# Interface mutations in a minibinder against a gp53-like domain

Target sequence: MSFFSSNMSTNGYSKLPGGLIIQWGWFAVDTTNGVVSNKYVNLPIAMPTALLSVIAMFSTQDPSVRYVGFNTALTSRSQVNFTYVTPTTNSIFFIVMGC

Starting binder sequence: SRKQRKFQAINQQIFSSRSAREAKRKLRRLRRELGLGSAPVKRAADRFVDIYFEMVKNPGLFLNPRSQRRLQQANQGVQDAVMNAQ

Here is the predicted structure of the unmutated complex.
Amino acid sequence: MSFFSSNMSTNGYSKLPGGLIIQWGWFAVDTTNGVVSNKYVNLPIAMPTALLSVIAMFSTQDPSVRYVGFNTALTSRSQVNFTYVTPTTNSIFFIVMGC
Amino acid sequence: SRKQRKFQAINQQIFSSRSAREAKRKLRRLRRELGLGSAPVKRAADRFVDIYFEMVKNPGLFLNPRSQRRLQQANQGVQDAVMNAQ
Repeated sequence: MSFFSSNMSTNGYSKLPGGLIIQWGWFAVDTTNGVVSNKYVNLPIAMPTALLSVIAMFSTQDPSVRYVGFNTALTSRSQVNFTYVTPTTNSIFFIVMGC
Repeated sequence: SRKQRKFQAINQQIFSSRSAREAKRKLRRLRRELGLGSAPVKRAADRFVDIYFEMVKNPGLFLNPRSQRRLQQANQGVQDAVMNAQ
């Protein structure tokens, strides 16, 4: 339960001037044991037109062996495919922008 | 974790605010309620607020890689300050 929907209340979006939308969220990940893993994460709402940028970071004070990115080919207006490596259970915070 | 939820609450307050002034005012109350009233958390949150609202006023900055990095690093700064508090 804490890994999934328990963080849905903190995920959200805000509509900006000019039709731009910023969305944010947080999700838990398990250790990847040195192998790149991935996870599909639904955005709070689908972007009406396009997802333009993705920012993500681990909740960590030691980023030296933790990496997060996203797979553009598997990412859509409503869902991001995050790719990541982490030696421990952790969480990822994201901010996305689109229209 | 409990500190991760506090970090998320700070972000939610910022993103739901209409201006830097409103965000900073509401964050002062929120940080005290969360036990995060210390100067390092205030400085990090205020810096993120200023960068975020600069970008809201100039939305093309959300597509600029250097501006995206500034925003990410500033938000990481808030997270670091929250995690180091108390």

The target is a gp53-like domain-containing protein from Enterobacteriaceae, possibly a single domain of it. The site lies mainly on target strands bearing Ile22, Trp24, Trp26, Ile55, Met57, Phe93, Ile95 and Met97, beside a polar loop from Ser59 to Gln61. The 86-residue binder initially meets this surface with helices 1, 3, 4 and 5.

All structures and binding outcomes here are computed predictions, untested by experiment. Each variant is made from and compared with the parent, the best design up to that point.

## Gln68→Leu/Asn75→Leu

On binder helix 5, Gln68 rests against target Ile55, and Asn75 against target Met57 and Phe93. With leucine at both positions, predicted affinity rises, and the variant becomes the parent. The leucines keep these contacts, while Leu68 adds target Ser53 and Leu75 adds target Ile95. Hydrocarbon probably suits this nonpolar patch better than amides, which are costly to strip of water, although neither mutation is tested alone.

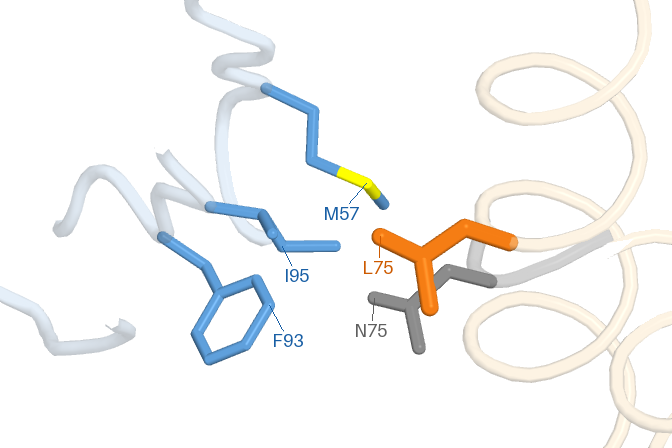
Asn75→Leu beside target Met57, Phe93 and Ile95, with the old side chain gray, the new one orange and target residues blue. Each close-up shows one of several predicted models, with close polar atoms joined by dashes; some don't hold up in repeat predictions, and the text doesn't count them.

## Phe7→Met

Phe7, on binder helix 1, lies against target Met57 and Phe93. The methionine variant scores below the parent. Its new side chain makes no lasting contact with the target, suggesting that a flexible chain holds this spot less well than a flat, rigid ring.

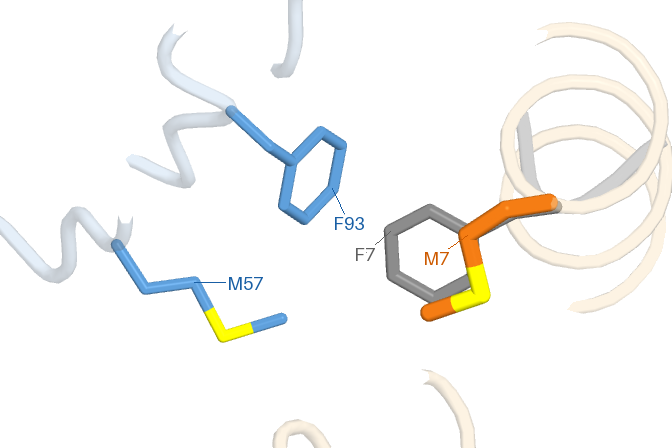
Phe7→Met with target Met57 and Phe93.

## Tyr52→His

Histidine replaces Tyr52 of binder helix 3, which contacts target Ile22. Computed binding goes down. His52 only grazes the isoleucine, and its smaller, more polar ring is probably a poor partner for an aliphatic side chain.

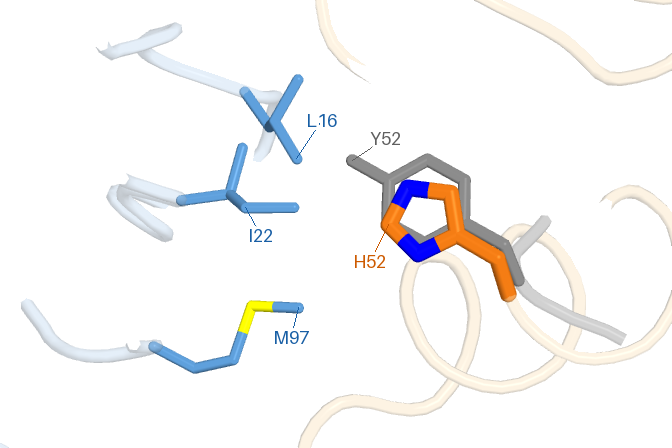
Tyr52→His near target Leu16, Ile22 and Met97.

## Leu68→Phe

Binder Leu68 sits against target Ser53 and Ile55. With phenylalanine there, the modelled interaction gets much weaker. The ring keeps both neighbors and reaches target Val54, but binder Gln72 loses its hydrogen bond to the backbone of target Ala56. The added bulk may shift helix 5 enough to spoil a bond one turn away.

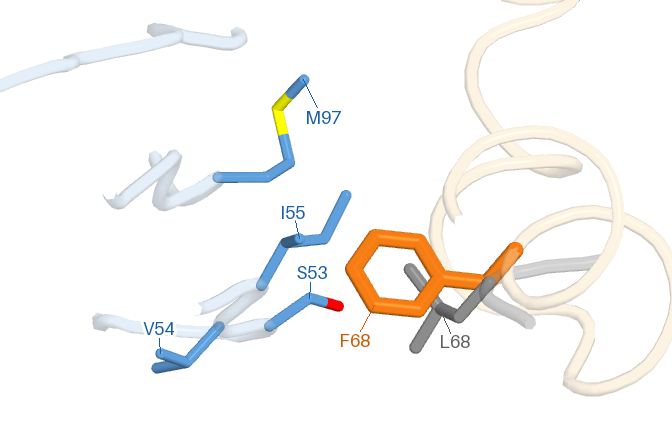
Leu68→Phe with target Ser53, Val54, Ile55 and Met97.

## Phe7→Val/Phe15→Trp

On binder helix 1, Phe7 covers target Met57 and Phe93, while Phe15 contacts target Ile22, Trp24 and Ile95 and makes a backbone hydrogen bond to target Ser14. Predicted affinity falls sharply for the double mutant. It cannot be placed reliably on the target, so its contacts are unknown. Valine may leave a gap and tryptophan may crowd its neighbors, but the effects cannot be separated.

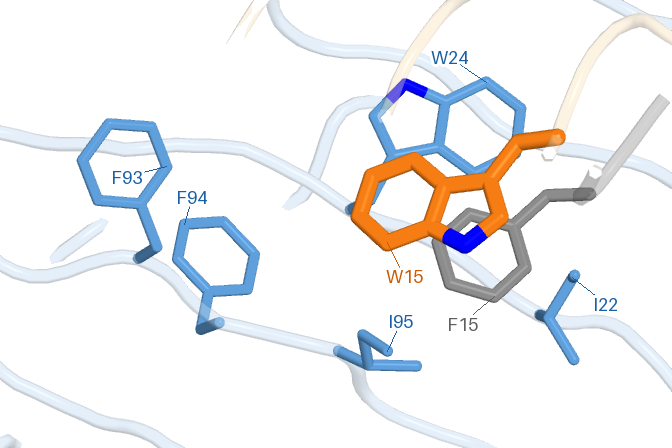
Phe15→Trp among target Ile22, Trp24, Phe93 and Ile95.

## Ala9→Pro/Leu34→Phe/Phe48→Ile

Binder Ala9 (helix 1) and Leu34 (helix 2) have no persistent target contact, and Phe48 (helix 3) only brushes target Ile95. The variant scores far below the parent, and its binding mode is uncertain. The old contacts do little to explain this. Damage to the binder's fold is plausible, since proline interrupts helical hydrogen bonding and the other mutations could alter internal packing.

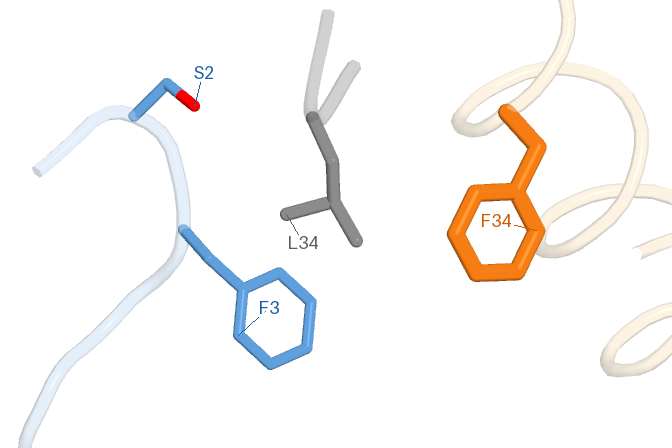
Leu34→Phe near target Ser2 and Phe3, with the variant laid onto the parent's pose.

## Gln8→Met/Phe15→Ala/Gln79→Val

Binder Gln8 touches and hydrogen-bonds to target Trp26, and Phe15 lies among target Ile22, Trp24 and Ile95. On binder helix 5, Gln79 contacts target Met57 and Ser59 and bonds to the backbone of target Phe58. The triple mutant is expected to be a much weaker binder, and no dependable arrangement of the complex emerges. Cutting position 15 down to a methyl group may remove important hydrophobic contact, though the other mutations could contribute.

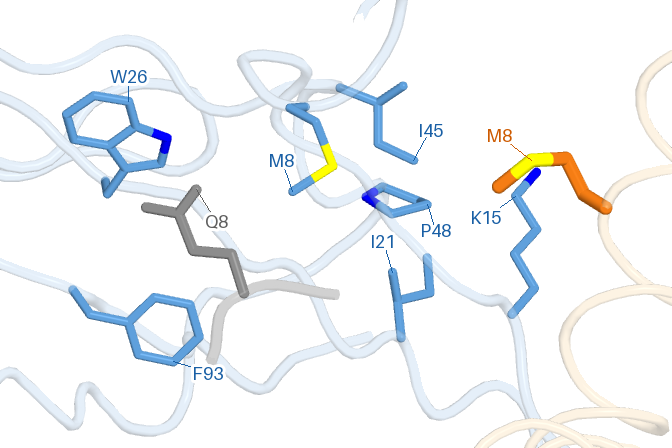
Gln8→Met, superposed on the parent's pose, with target residues including Met8, Trp26 and Phe93.

## Phe7→Tyr/Gln12→Asp

Binder Phe7 meets target Met57 and Phe93, while Gln12, further along helix 1, skims target Thr10 and Trp24. Computed binding goes down steeply. Asp12 gains a hydrogen bond to target Trp24 and binder Leu63 contacts target Met97, but Tyr7 only glances off target Met57 and Ser59. The added hydroxyl may push the ring off its seat, or the aspartate's charge may be costly to bury.

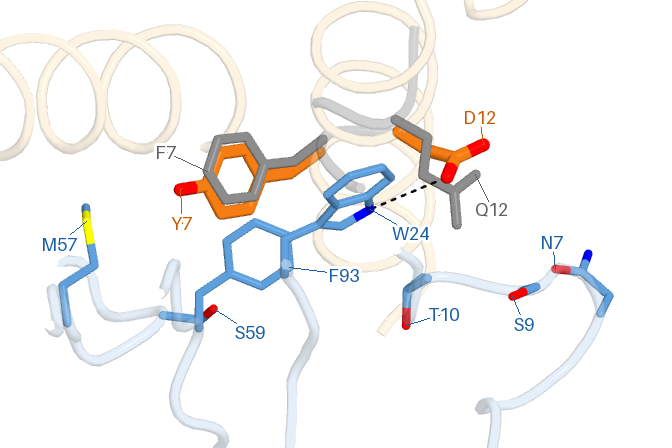
Phe7→Tyr and Gln12→Asp with target residues including Thr10, Trp24, Met57, Ser59 and Phe93.

## Tyr52→Phe

This mutation removes the hydroxyl from binder Tyr52, the neighbor of target Ile22. The variant scores above the parent and replaces it. Phe52 contacts both Ile22 and Met97 of the target. Elsewhere, binder Asp80 gains a backbone hydrogen bond to target Gln61, and binder Phe62 leaves target Ile22. Together with the histidine result, this suggests a preference for a fully nonpolar ring.

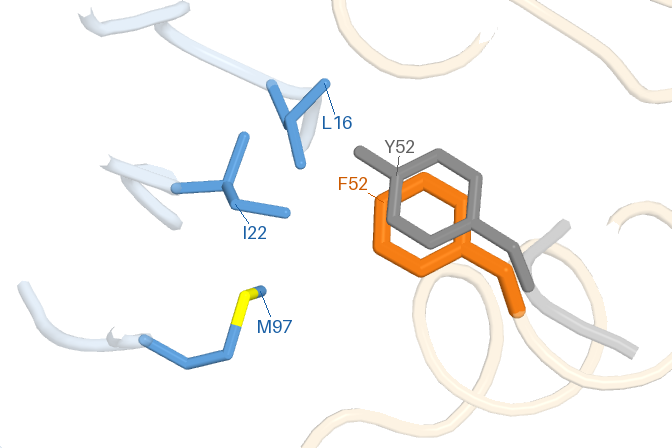
Tyr52→Phe near target Leu16, Ile22 and Met97.

## Phe15→Met/Glu33→Gln/Phe52→Ala

Binder Phe15 and Phe52 converge on target Ile22, the former also touching target Trp24 and Ile95 and the latter target Met97. Glu33, on binder helix 2, has no stable target partner. The modelled interaction gets far weaker, leaving no trustworthy placement of the binder. Removing both rings probably hollows out this part of the interface, although no single mutation can be blamed.

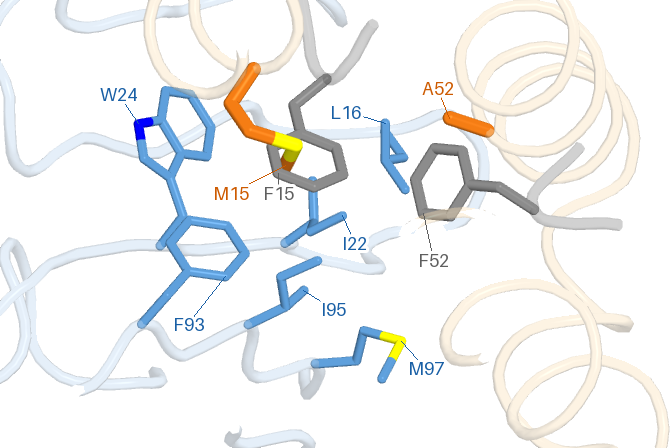
Phe15→Met and Phe52→Ala with target residues including Ile22, Trp24, Ile95 and Met97.

## Phe7→Leu/Gln79→Ser/Asn84→Lys

Binder Phe7 contacts target Met57 and Phe93. On helix 5, Gln79 lies along target Met57 to Ser59, bonding to the backbone, and Asn84 hydrogen-bonds to target Gln61. Predicted affinity falls by a wide margin. Leu7 scarcely reaches target Met57, Ser79 retains only that methionine, and Lys84 merely brushes target Gln61. Binder Asp80 loses its bond to the target loop while binder Met83 gains one. The losses at the mutated positions probably outweigh such compensation.

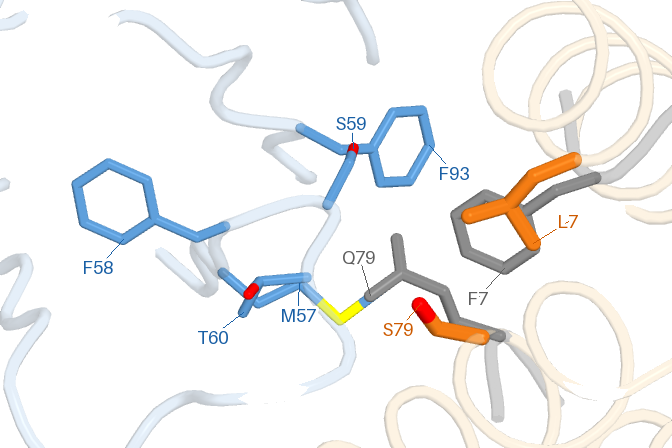
Phe7→Leu and Gln79→Ser with target Met57 to Thr60 and Phe93.

## Leu30→Trp

Leu30, on binder helix 2, makes no sustained contact with the target. The tryptophan variant is expected to be a stronger binder and is carried forward. Trp30 reaches Phe3 on the target's N-terminal helix, as do binder Glu33 and Leu34, while binder Ala9 meets target Phe4. The large indole appears to draw this helix into the interface, adding a hydrophobic patch beyond the strands.

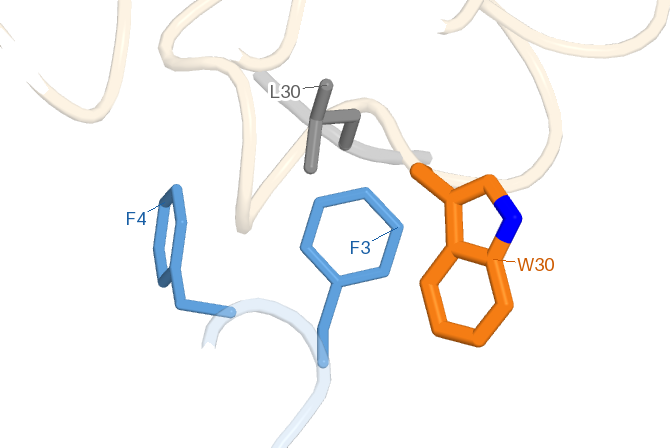
Leu30→Trp with target Phe3 and Phe4.

## Gln8→Phe/Arg18→Phe

Binder Gln8 now rests on target Met8 and Trp26, and Arg18, in a binder loop, lightly touches target Pro17. With phenylalanine at both positions, computed binding goes down. Phe8 contacts target Trp26 and Phe93, and Phe18 finds target Leu16, but binder Trp30, Glu33 and Leu34 all lose target Phe3. The local gains seem not to repay the loss of that patch.

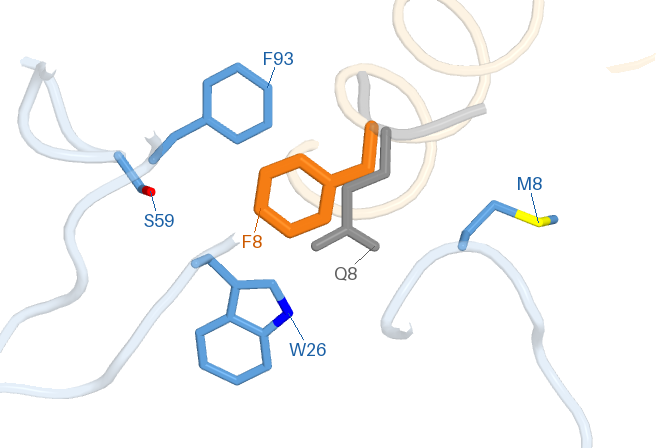
Gln8→Phe with target Met8, Trp26, Ser59 and Phe93.

## Ala9→Asn

Binder Ala9 lies against target Phe4. The asparagine variant scores below the parent. Asn9 keeps no consistent target contact, probably because a larger, polar amide fits less well than a methyl group beside the aromatic ring.

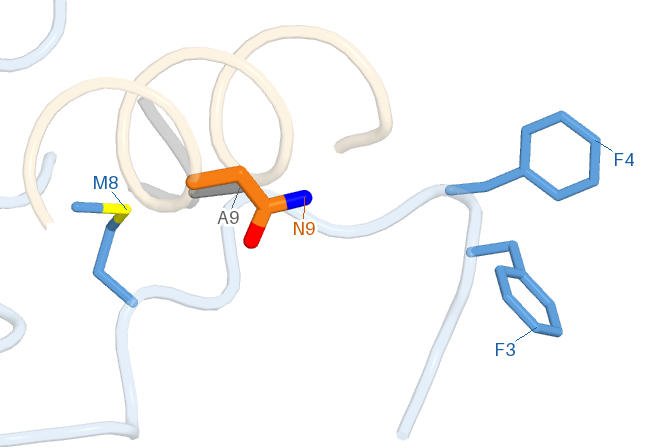
Ala9→Asn near target Phe3, Phe4 and Met8.

## Gln79→Phe

In this parent, binder Gln79 contacts target Met57 and Ser59. Phenylalanine leaves predicted affinity essentially unchanged, and the parent is retained. The ring keeps both contacts and extends to target Thr60 and Gln61. Those residues are polar, so covering them may offer little benefit.

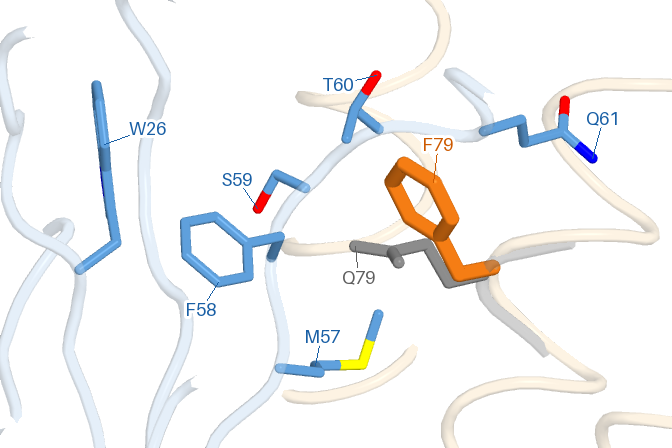
Gln79→Phe with target Trp26 and Met57 to Gln61.

## Gln72→Leu

Gln72, on binder helix 5, touches target Ile55 and hydrogen-bonds to the backbone of target Ala56. With leucine, the modelled interaction gets weaker. Leu72 contacts target Ile55 and Met57 but cannot form that bond, and binder Gln12 also loses its bond to the backbone of target Ser9. Even among nonpolar side chains, the strand's backbone apparently needs a polar partner.

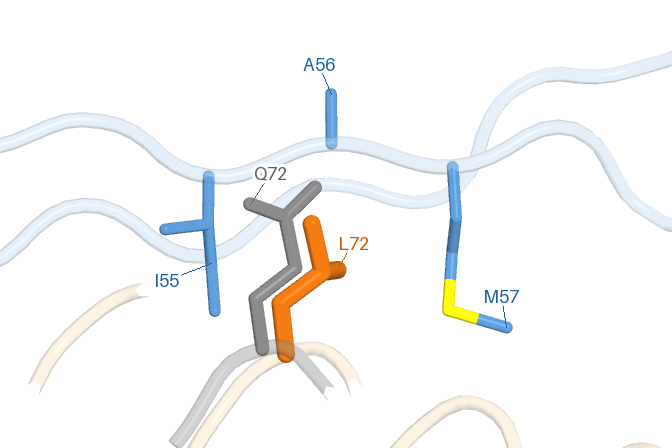
Gln72→Leu with target Ile55, Ala56 and Met57.

## Phe52→His

Binder Phe52 now spans target Leu16, Ile22 and Met97. The histidine variant scores far below the parent. His52 retains only target Ile22, and new contacts from binder Phe15 to target Phe93 and binder Val56 to target Leu16 do not make up the difference. A polar ring again seems mismatched to this hydrophobic cluster.

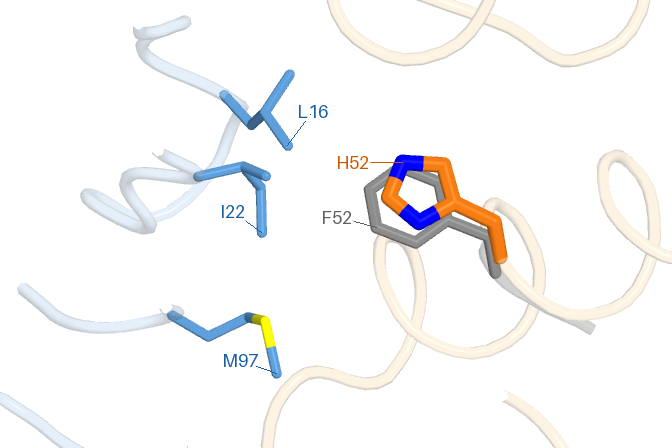
Phe52→His near target Leu16, Ile22 and Met97.

## Glu33→Arg/Gln72→Glu/Leu75→Gln

In the binder, Glu33 touches target Phe3, Gln72 engages target Ile55 and the Ala56 backbone, and Leu75 covers target Met57, Phe93 and Ile95. Predicted affinity falls. Arg33 and binder Trp30 both lose target Phe3, and binder Ala9 and Gln12 lose their links to target Phe4 and Ser9. Glu72 stays on target Ile55 without the backbone bond, as expected if a donor is needed, while Gln75 places an amide among the same nonpolar neighbors. Any of these changes could contribute.

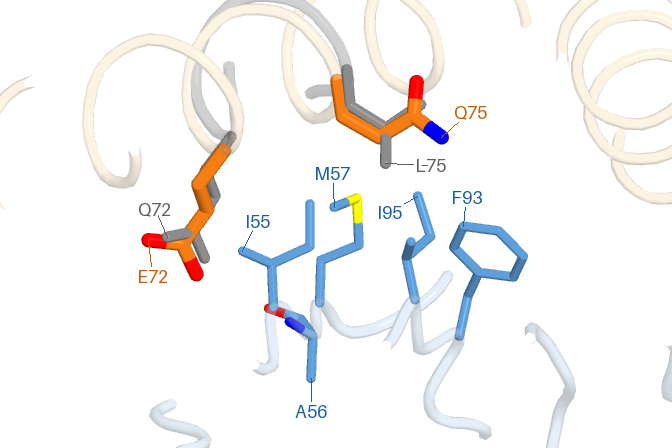
Gln72→Glu and Leu75→Gln with target Ile55, Ala56, Met57, Phe93 and Ile95.

## Gln8→Met/Phe15→Leu/Gln79→Phe

Binder Gln8 contacts target Met8 and Trp26, Phe15 engages target Ser14, Ile22, Trp24 and Ile95, and Gln79 lies on target Met57 and Ser59. Computed binding goes up, and the variant becomes the parent.

Binder Met8 meets target Thr10 and Trp26, Leu15 keeps only target Trp24 and Ile95, and Phe79 extends to target Thr60 and Gln61. Binder Arg18 and Gln76 gain hydrogen bonds to the target backbone at Lys15 and Thr60, respectively, and binder Val56 takes over target Leu16 from Phe52. Because Gln79→Phe alone is neutral, the gain probably involves the other mutations or their combination, perhaps through a small resettling of the binder. Gln8→Met also appears earlier with Phe15→Ala/Gln79→Val, so a poor combination need not rule out each of its members.

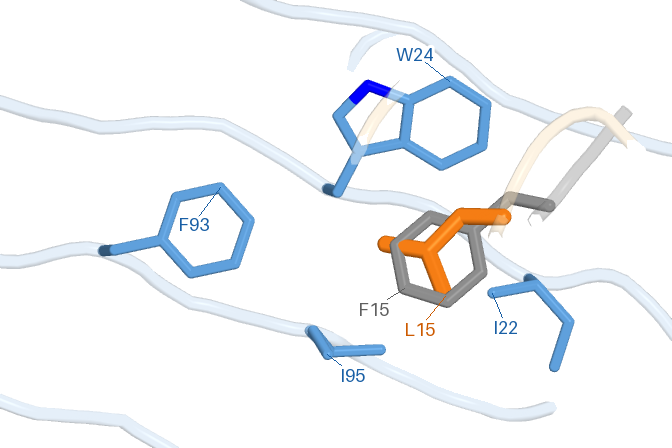
Phe15→Leu among target Ile22, Trp24, Phe93 and Ile95.

## The final design and the target's preferences

The best design overall carries Gln8→Met/Phe15→Leu/Leu30→Trp/Tyr52→Phe/Gln68→Leu/Asn75→Leu/Gln79→Phe. It is expected to be a far stronger binder than the starting design, and its interface is predicted with confidence.

Final binder sequence: SRKQRKFMAINQQILSSRSAREAKRKLRRWRRELGLGSAPVKRAADRFVDIFFEMVKNPGLFLNPRSLRRLQQALQGVFDAVMNAQ

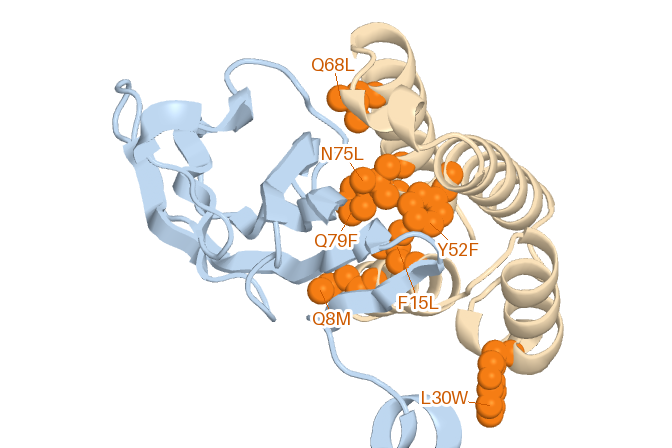
The final complex, with the target pale blue, the binder pale orange and side chains that differ from the start as orange spheres.

The predictions favor well-fitted nonpolar side chains over the target's strands: phenylalanine at binder position 7 against target Met57 and Phe93, phenylalanine at 52 against target Ile22, and the leucine pair at 68 and 75. Binder position 15 accommodates phenylalanine or, alongside binder Met8 and Phe79, leucine. Beyond the strands, they favor tryptophan at 30 and a small alanine at 9 to engage target Phe3 and Phe4.

Polar groups are favored where they meet the target's backbone, most clearly binder Gln72 at target Ala56. The predictions disfavor removing that donor, adding polarity at binder positions 9 or 52, enlarging Leu68 to phenylalanine, replacing Phe7, and gaining local contacts at the expense of the target's N-terminal helix.